Biochemist: The target is a bacterial antitoxin, and the binder is a nanobody, numbered sequentially rather than by an antibody scheme.

Target: MAEVTIKIPDDIKDILGEINEMIYVEAVKEIARKKITYVQRRLKEMRKKIAIYEAKYGKSYGEFSQNVPDTLKGHDDWIEWSYLVDIADELAKKIEKLRFLIG

Starting nanobody: EVQLVESGGGLVQPGGSLRLSCAASGYTVSENVNGWYRQAPGKGREFVAAINRRGTTLYADSVKGRFTISRDNSKNTVYLQMNSLRAEDTAVYYCAAYIVDPEPRFYWGQGTQVTVSS

Modelled complex:
């Protein structure tokens, strides 16, 4: 069993003190459900852009990054593709964390 | 507002060294991709080096082994260490950032002149 301390506005403090601890857990879960939908949409957008690069070069980012063409286009694409992969990875990890909050 | 300000250029002899700095504001260097490009007189813009969010670097073949890109996150600054300079390295060097939020685009500094001459 873990305890968490939160700061709350003074004008609602007495009312919240009368509410049992389980309502705070349910409130966190409800916020997490709403956030998951938003983060999933963002992840889908990033993966769509990644798929365009995968089709363009016929390979994964990992394969591409090991032998990037020595051209302006190849270098610019590496810059863009590497950023998209990093963001997609972070969003996927955020979804996993939010799912733990929901239970 | 995103701003990139290059410094550290100058006149240097062949075989010499220079360190370029790019002071960034309006975004966080460690959260984005940063790079260096150059443009010599009468030529198109050329990629030099980049460093991504994970710290992975990429170099043009023409500078590999001689140039090193790095960053100092506490100063929000990107560096280009240039060693074993050659006459063909003479160019205006531009700091660049690729930033996705609110939408994907490249940002550029005003450039700093590097001249390699006897």
């Amino acid at each position: 069993m873990a305890e968490v301390t939160i700061k709350i506005p003074d004008d609602i403090k007495d009312i919240l003190g009368e509410i049992n601890e389980m309502i705070y857990v349910e409130a966190v879960k409800e916020i997490a459900r709403k956030k998951i939908t938003y983060v999933q949409r963002r992840l889908k957008e990033m993966r769509k852009k990644i798929a365009i690069y995968e089709a363009k070069y016929g390979k994964s980012y990992g394969e591409f990054s090991q032998n990037v063409p020595d051209t302006l286009k190849g270098h610019d694409d590496w810059i863009e593709w590497s950023y998209l992969v990093d963001i997609a990875d972070e969003l996927a990890k955020k979804i996993e964390k939010l799912r733990f909050l929901i239970g | 507002e995103v701003q990139l300000v290059e410094s550290g250029g100058g006149l240097v002899q062949p075989g010499g060294s220079l360190r370029l700095s790019c002071a960034a504001s309006g975004y966080t260097v460690s959260e984005n991709v940063n790079g260096w490009y150059r443009q010599a007189p009468g030529k198109g813009r050329e990629f030099v080096a980049a460093i991504n969010r994970r710290g992975t670097t990429l170099y043009a073949d023409s500078v590999k082994g001689r140039f090193t890109i790095s960053r100092d996150n506490s100063k929000n600054t990107v560096y280009l260490q240039m060693n074993s300079l050659r006459a063909e390295d003479t160019a205006v060097y531009y700091c660049a950032a690729y930033i996705v939020d609110p939408e994907p685009r490249f940002y550029w500094g005003q450039g700093t002149q590097v001249t390699v001459s006897s």

What is the site like?

Structural biologist: It is mostly helical. The target's Trp78, Ile79 and Tyr83 offer hydrophobic surface amid acidic residues such as Asp76, Glu80, Asp86 and Glu90, with Val68 and Asp70 on a nearby loop. All the structures and outcomes we discuss are computed, and none comes from an experiment.

Biochemist: Each trial is compared with the reference, the best design so far, beginning with the starting nanobody. What does V33I do in CDR1?

Structural biologist: The modelled interaction stays about the same. Isoleucine keeps valine's contacts with the target's Ile79 and Tyr83 and reaches Ser82, which also gains a hydrogen bond from binder Asn52. Binder Thr56 leaves target Trp78, perhaps offsetting that. Val33 stays.

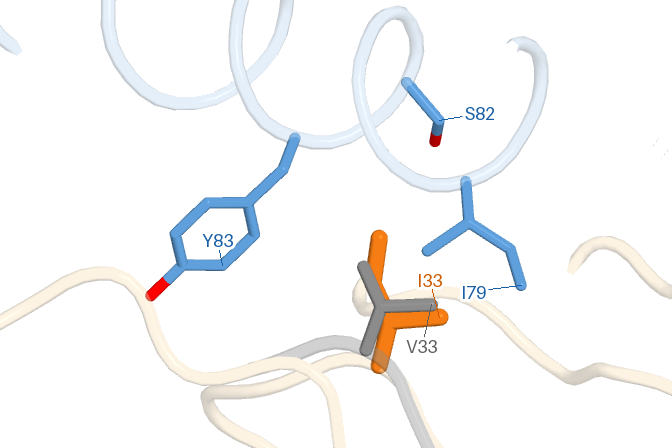
V33I beside target Ile79, Ser82 and Tyr83, with the old side chain gray, the new one orange and target residues blue. Dashes in these pictures mark polar contacts in a single prediction; the discussion ignores those that don't recur across predictions.

Biochemist: What about V33F+L58F+Y98P?

Structural biologist: The modelled interaction gets much weaker. The original residues together covered target Val68, His75, Trp78, Ile79, Glu80 and Tyr83, but the variant cannot be placed reliably. Crowding by the phenylalanines or a backbone disturbed by proline are only possibilities.

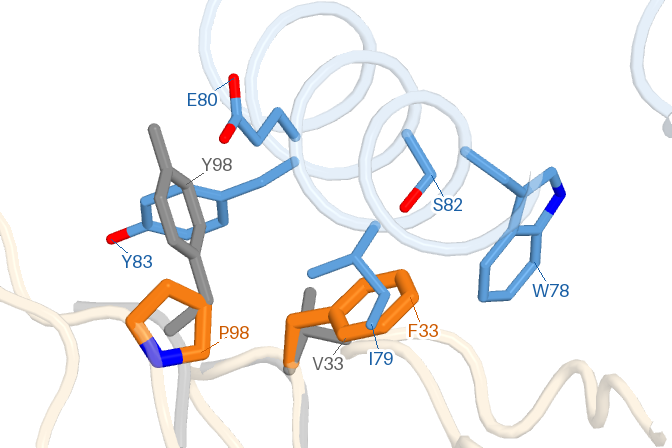
V33F and Y98P, laid onto the earlier design's pose, near target Ile79, Glu80 and Tyr83.

Biochemist: And L58V+I99V+V100F?

Structural biologist: These strengthen the modelled interaction, and all three enter the reference. In CDR2, Val58 gives up target His75 but keeps Val68 and Trp78. In CDR3, Val99 grazes target Tyr83, while Phe100 keeps its predecessor's packing against that ring, adds a backbone hydrogen bond to it and reaches target Arg42. Binder Pro104 also meets Tyr83, and binder Asn52 bonds to target Ser82. No single mutation can take the credit.

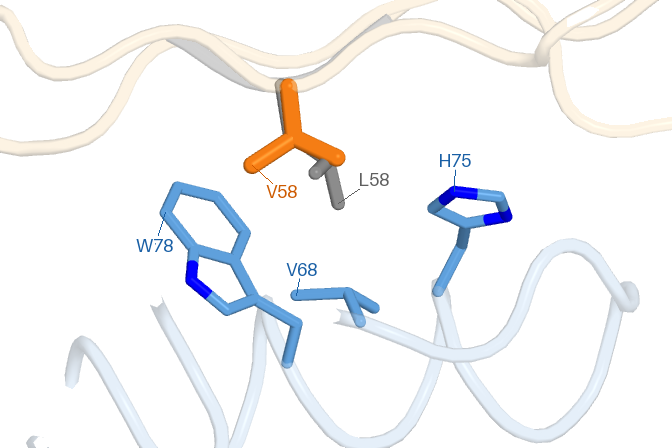
L58V with target Val68, His75 and Trp78.

Biochemist: How does V33I+P104E+F106Y fare?

Structural biologist: The predicted interaction is weaker. Binder Pro104 lay against target Tyr83, whereas glutamate sits near target Glu80, where repulsion is plausible. Binder residue 33 loses Tyr83 too, and residue 106 goes from packing against target Ile79 and Glu80 to brushing Ile79. The framework's Tyr37 also loses target Leu72 and Asp76.

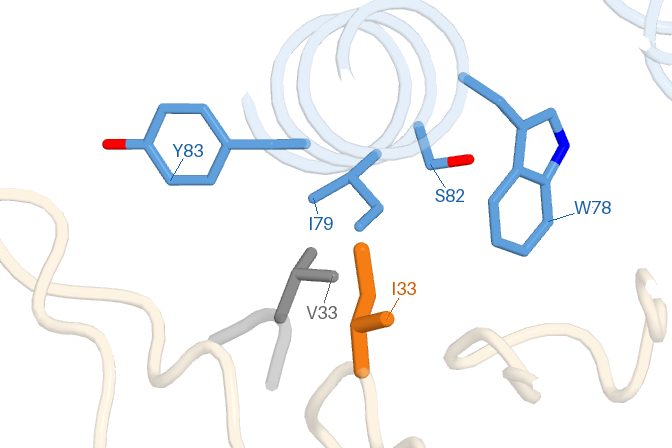
V33I among target Trp78, Ile79, Ser82 and Tyr83.

Biochemist: What does V33I do alone in this reference?

Structural biologist: The modelled interaction gets stronger, so Ile33 is carried forward. It holds target Ile79 and trades Tyr83 for Ser82, while binder Asn52 gains a hydrogen bond to target Tyr61. The same mutation was neutral at the start, so its value seems to depend on its neighbours. This also points to P104E, F106Y or both as the previous trial's problem.

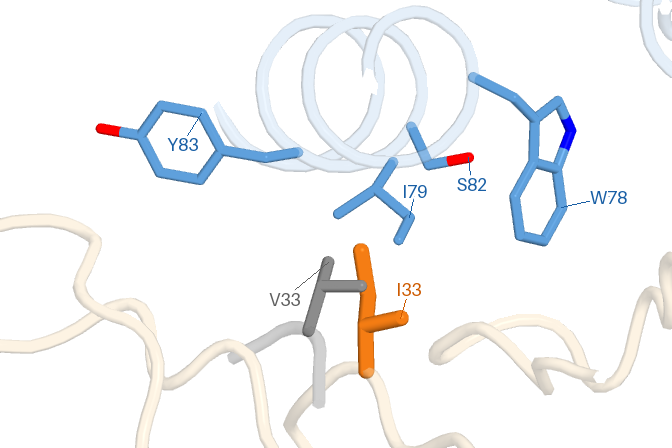
V33I with target Trp78, Ile79, Ser82 and Tyr83.

Biochemist: What happens with N52V+Y98F+F100D?

Structural biologist: There is a large drop in predicted strength. Binder Val52 cannot make asparagine's hydrogen bonds to target Tyr61 and Ser82, and Phe98 lacks the hydroxyl that bonded to target Glu80. Binder Asp100 bonds to target Tyr83, but loses the reference's contact with Ile87 and brings negative charge to an acidic surface. Any of these could contribute.

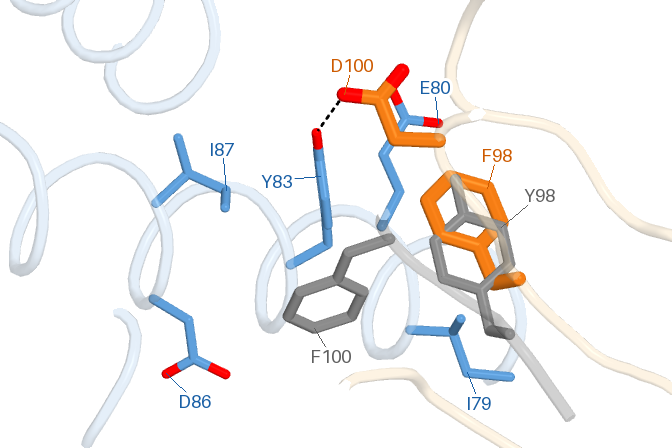
Y98F and F100D near target Glu80, Tyr83 and Ile87.

Biochemist: And the reversion F100V?

Structural biologist: It weakens the modelled interaction. Valine still touches target Tyr83 but falls short of Ile87, and the binder's contacts from Ile33 to target Ser82 and from Asn52 to target Tyr61 disappear. An aromatic ring probably fills this spot better.

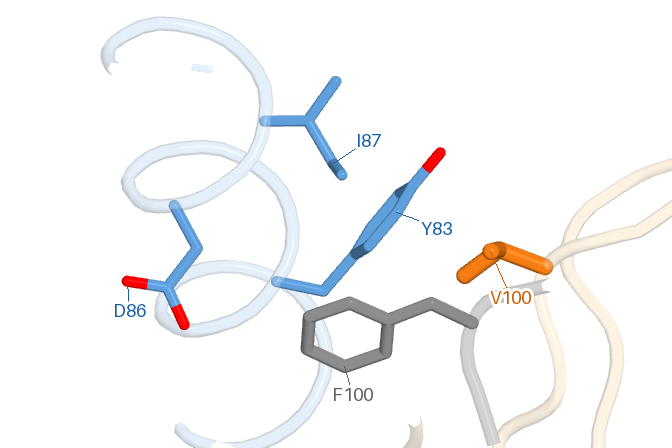
F100V beside target Tyr83, Asp86 and Ile87.

Biochemist: What does I33A do?

Structural biologist: The computed interaction gets weaker. Isoleucine rested on target Ile79 and Ser82, while alanine hardly reaches Ile79. Binder Arg53 and Arg54 gain contacts, but apparently these cannot make up for the missing bulk.

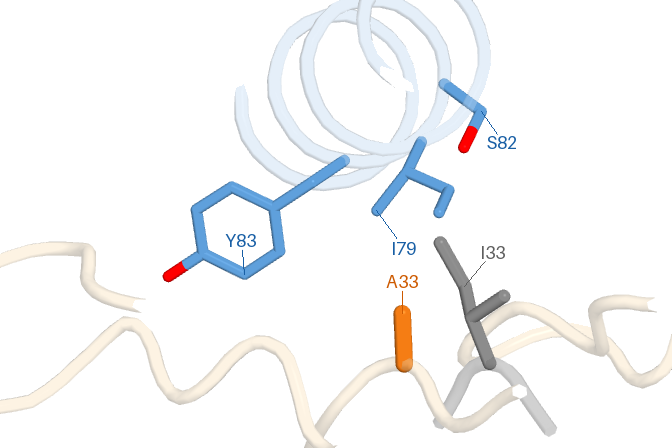
I33A beside target Ile79, Ser82 and Tyr83.

Biochemist: How about I33F+A50I+Y98F?

Structural biologist: The modelled interaction is far weaker. Binder Phe33 adds target Tyr83 to its contacts, and Ile50 presses on target Trp78 and Ile79, where alanine only grazed Trp78. Binder Phe98 loses the bond to target Glu80. That loss or overcrowding may outweigh the extra packing.

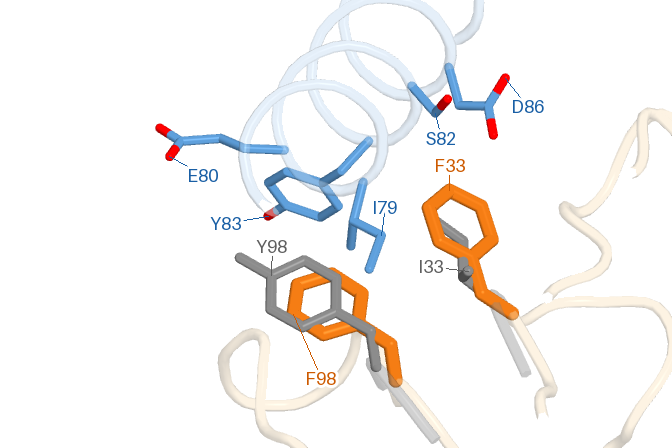
I33F and Y98F near target Ile79, Glu80, Ser82 and Tyr83.

Biochemist: And V58L+Y98F+F100V?

Structural biologist: Predicted strength falls sharply. Binder Leu58 regains target His75, but Val100 loses target Ile87 and Phe98 cannot bond to target Glu80. F100V alone cost less, so the other mutations probably add to the damage. Y98F recurs in large losses, though never by itself.

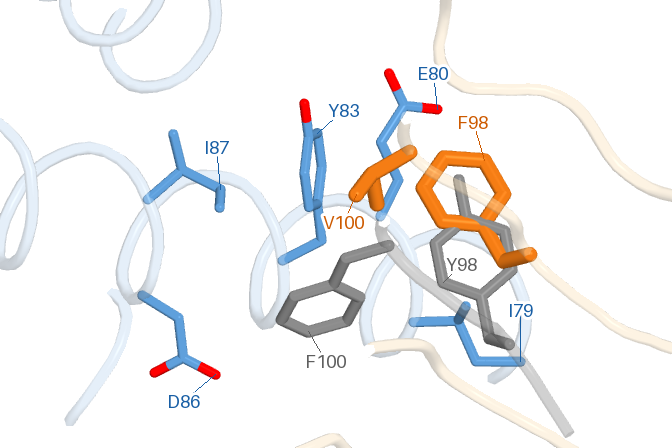
Y98F and F100V near target Glu80, Tyr83 and Ile87.

Biochemist: What does R53P do in CDR2?

Structural biologist: The modelled interaction is essentially unchanged, and the reference keeps Arg53. Proline still touches target Asp86 but has no salt bridge to Glu90, and binder Arg54 loses its bridge to Asp86. Binder Phe100 gains contact with Asp86, though it is unclear why losing the bridges costs so little.

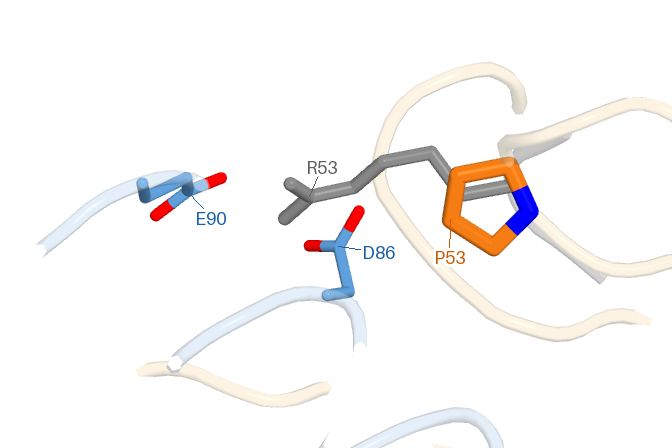
R53P with target Asp86 and Glu90.

Biochemist: And R53K?

Structural biologist: Lysine makes the modelled interaction weaker. Like arginine, it lies against target Asp86 and pairs with Glu90, so the contacts do not explain the result. Given the proline outcome, charge alone is a poor guide here.

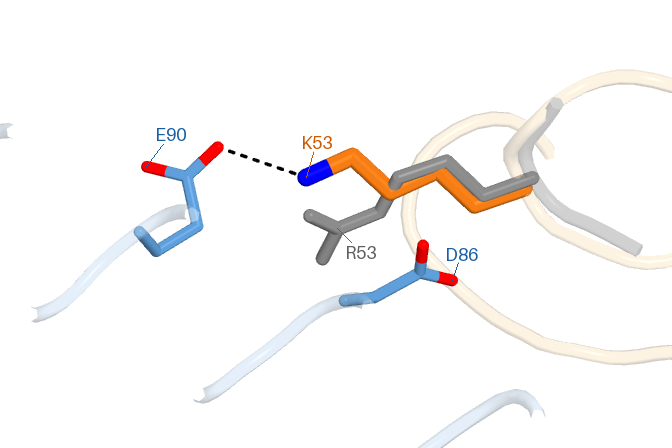
R53K with target Asp86 and Glu90.

Biochemist: What about N52S?

Structural biologist: The predicted interaction weakens. Serine stays against target Trp78 but loses the hydrogen bonds to Tyr61 and Ser82. It is polar, but probably too short to link those partners as asparagine's amide does.

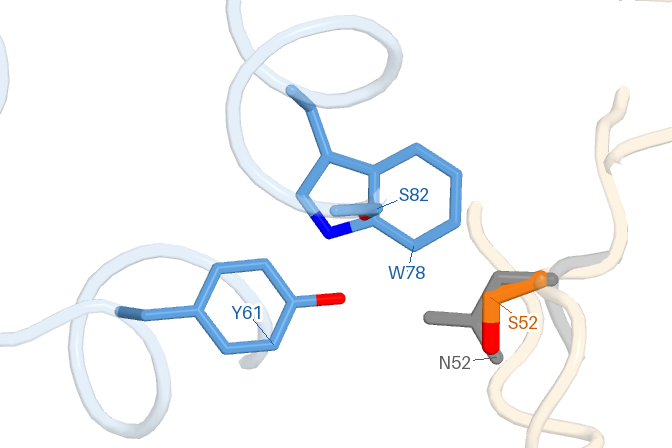
N52S among target Tyr61, Trp78 and Ser82.

Biochemist: How does R54Y fare?

Structural biologist: The modelled interaction becomes much weaker. Arginine formed a salt bridge with target Asp86, whereas tyrosine only skims Val85, Asp86 and Asp89. A flexible cation likely suits this acidic patch better than a neutral ring. Still, the same bridge vanished harmlessly with R53P, so it may not be the whole explanation.

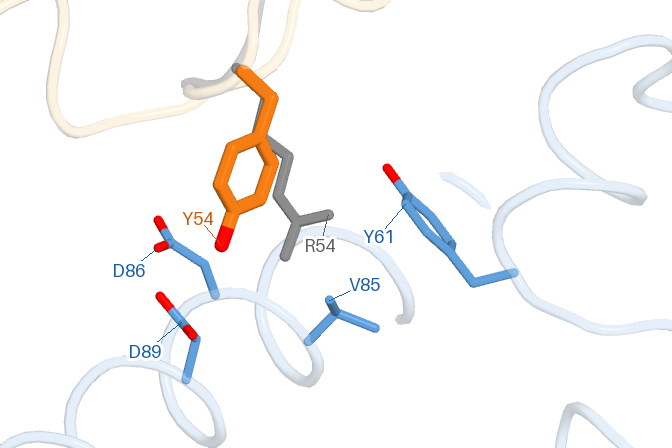
R54Y near target Val85, Asp86 and Asp89.

Biochemist: What does D101Y do in CDR3?

Structural biologist: The modelled interaction gets stronger, and Tyr101 joins the reference. Aspartate had no stable contact, while tyrosine lies against target Ile87 and hydrogen bonds to Glu90. Its ring and hydroxyl appear to match that hydrophobic and acidic pair, and removing a negative charge may help too.

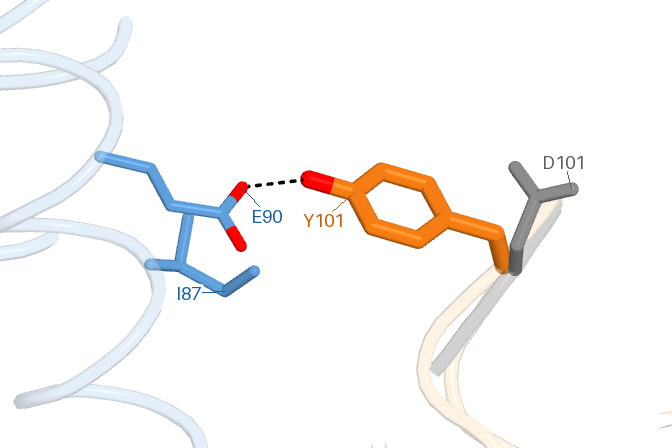
D101Y beside target Ile87 and Glu90.

Biochemist: And R53N?

Structural biologist: That gives a weaker computed interaction. Asparagine hydrogen bonds to target Asp86 but gives up the bridge to Glu90. Binder Arg54 switches from target Asp86 to Asp89, and binder Ile33 and Asn52 lose their contacts with target Ser82. Since proline was tolerated, these neighbouring shifts may matter more than the charge.

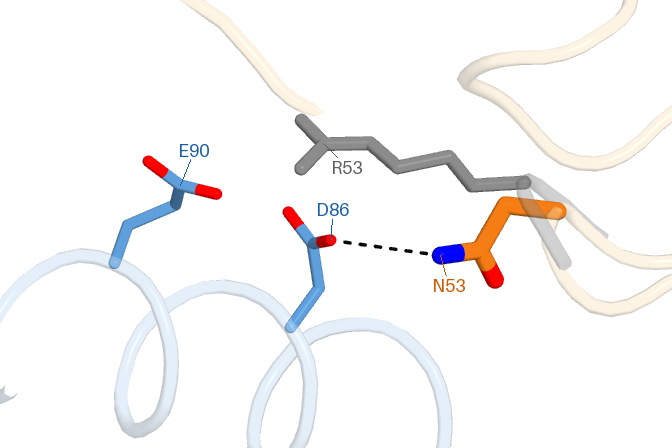
R53N with target Asp86 and Glu90.

Biochemist: What happens with V58Y?

Structural biologist: The modelled interaction weakens greatly. Tyrosine keeps target Val68 and Trp78, adds His75 and bonds to the Val68 backbone. However, binder Thr56 leaves Trp78 and binder Tyr98 loses its bond to target Glu80. The large ring may shift how the nanobody sits.

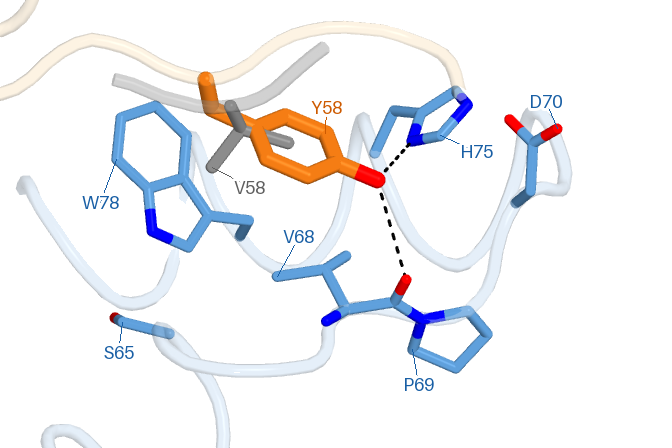
V58Y near target Val68, His75 and Trp78.

Biochemist: How about F100Y?

Structural biologist: Predicted strength holds about level, so Phe100 stays. Either ring rests on target Tyr83. Tyrosine adds packing and a hydrogen bond with target Asp86, while binder Ile33 loses target Ser82. The ring seems to matter more than the hydroxyl.

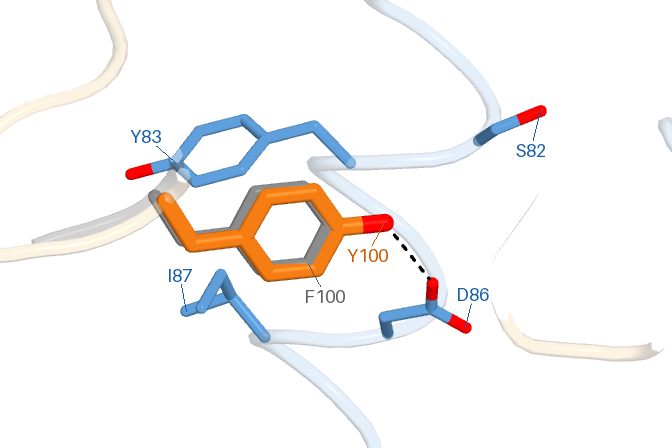
F100Y beside target Ser82, Tyr83, Asp86 and Ile87.

Biochemist: And N52T+Y59A+F100V?

Structural biologist: The modelled interaction is much weaker. Binder Thr52 keeps target Trp78 but lacks the bonds to Tyr61 and Ser82. Binder residue 59 only brushes target His75 either way. Val100 still meets target Tyr83, but its neighbour Tyr101 loses target Ile87 and Glu90. Earlier single mutations make positions 52 and 100 the likelier causes.

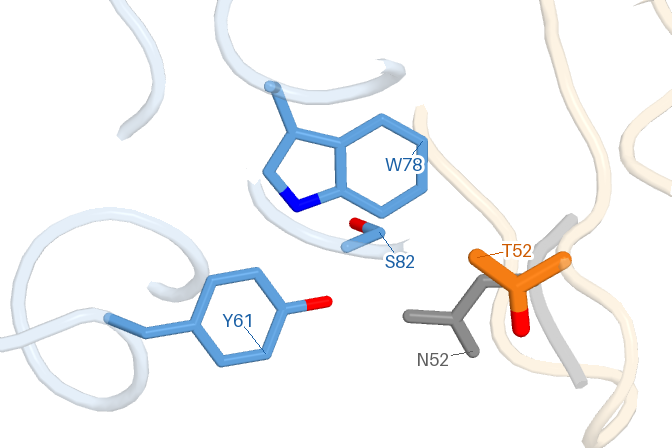
N52T among target Tyr61, Trp78 and Ser82.

Biochemist: Which design is best overall?

Structural biologist: The one carrying V33I+L58V+I99V+V100F+D101Y. Its modelled interaction is much stronger than the starting nanobody's, and its interface is predicted with confidence.

Final nanobody: EVQLVESGGGLVQPGGSLRLSCAASGYTVSENINGWYRQAPGKGREFVAAINRRGTTVYADSVKGRFTISRDNSKNTVYLQMNSLRAEDTAVYYCAAYVFYPEPRFYWGQGTQVTVSS

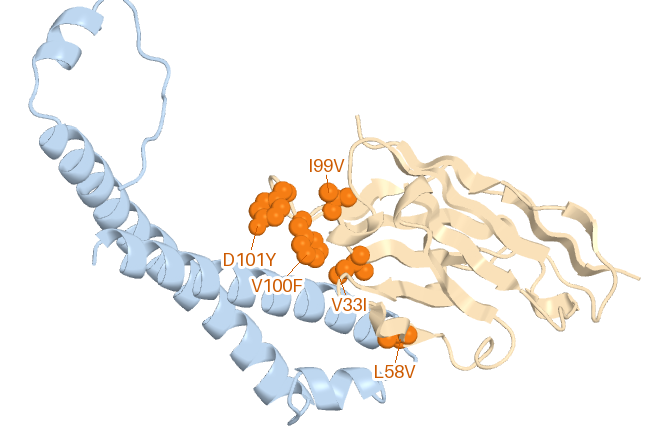
The final complex, with the target pale blue, the binder pale orange and side chains that differ from the start as orange spheres.

Biochemist: So what does this target want from a binder?

Structural biologist: The predictions favor well-fitted hydrophobic side chains: binder Ile33 against target Ile79 and Ser82, a compact Val58 against target Val68 and Trp78, and phenylalanine or tyrosine at 100 over target Tyr83. Around these they favor specific polar partners, with binder Asn52 linking target Tyr61 and Ser82, Arg54 facing target Asp86, and Tyr101 reaching target Ile87 and Glu90. Binder Tyr98, which covers target Ile79 and Tyr83 and bonds to Glu80, looks worth keeping, though that evidence comes from combined mutations.

In the binder, the predictions argue against shrinking 33 or 100, serine at 52, tyrosine at 54 or 58, and lysine or asparagine at 53, where arginine and proline fare alike. Less certainly, they disfavor phenylalanine at 33 and new acidic residues in CDR3. Extra contacts alone are no guarantee, since several variants gain them while the modelled interaction gets weaker.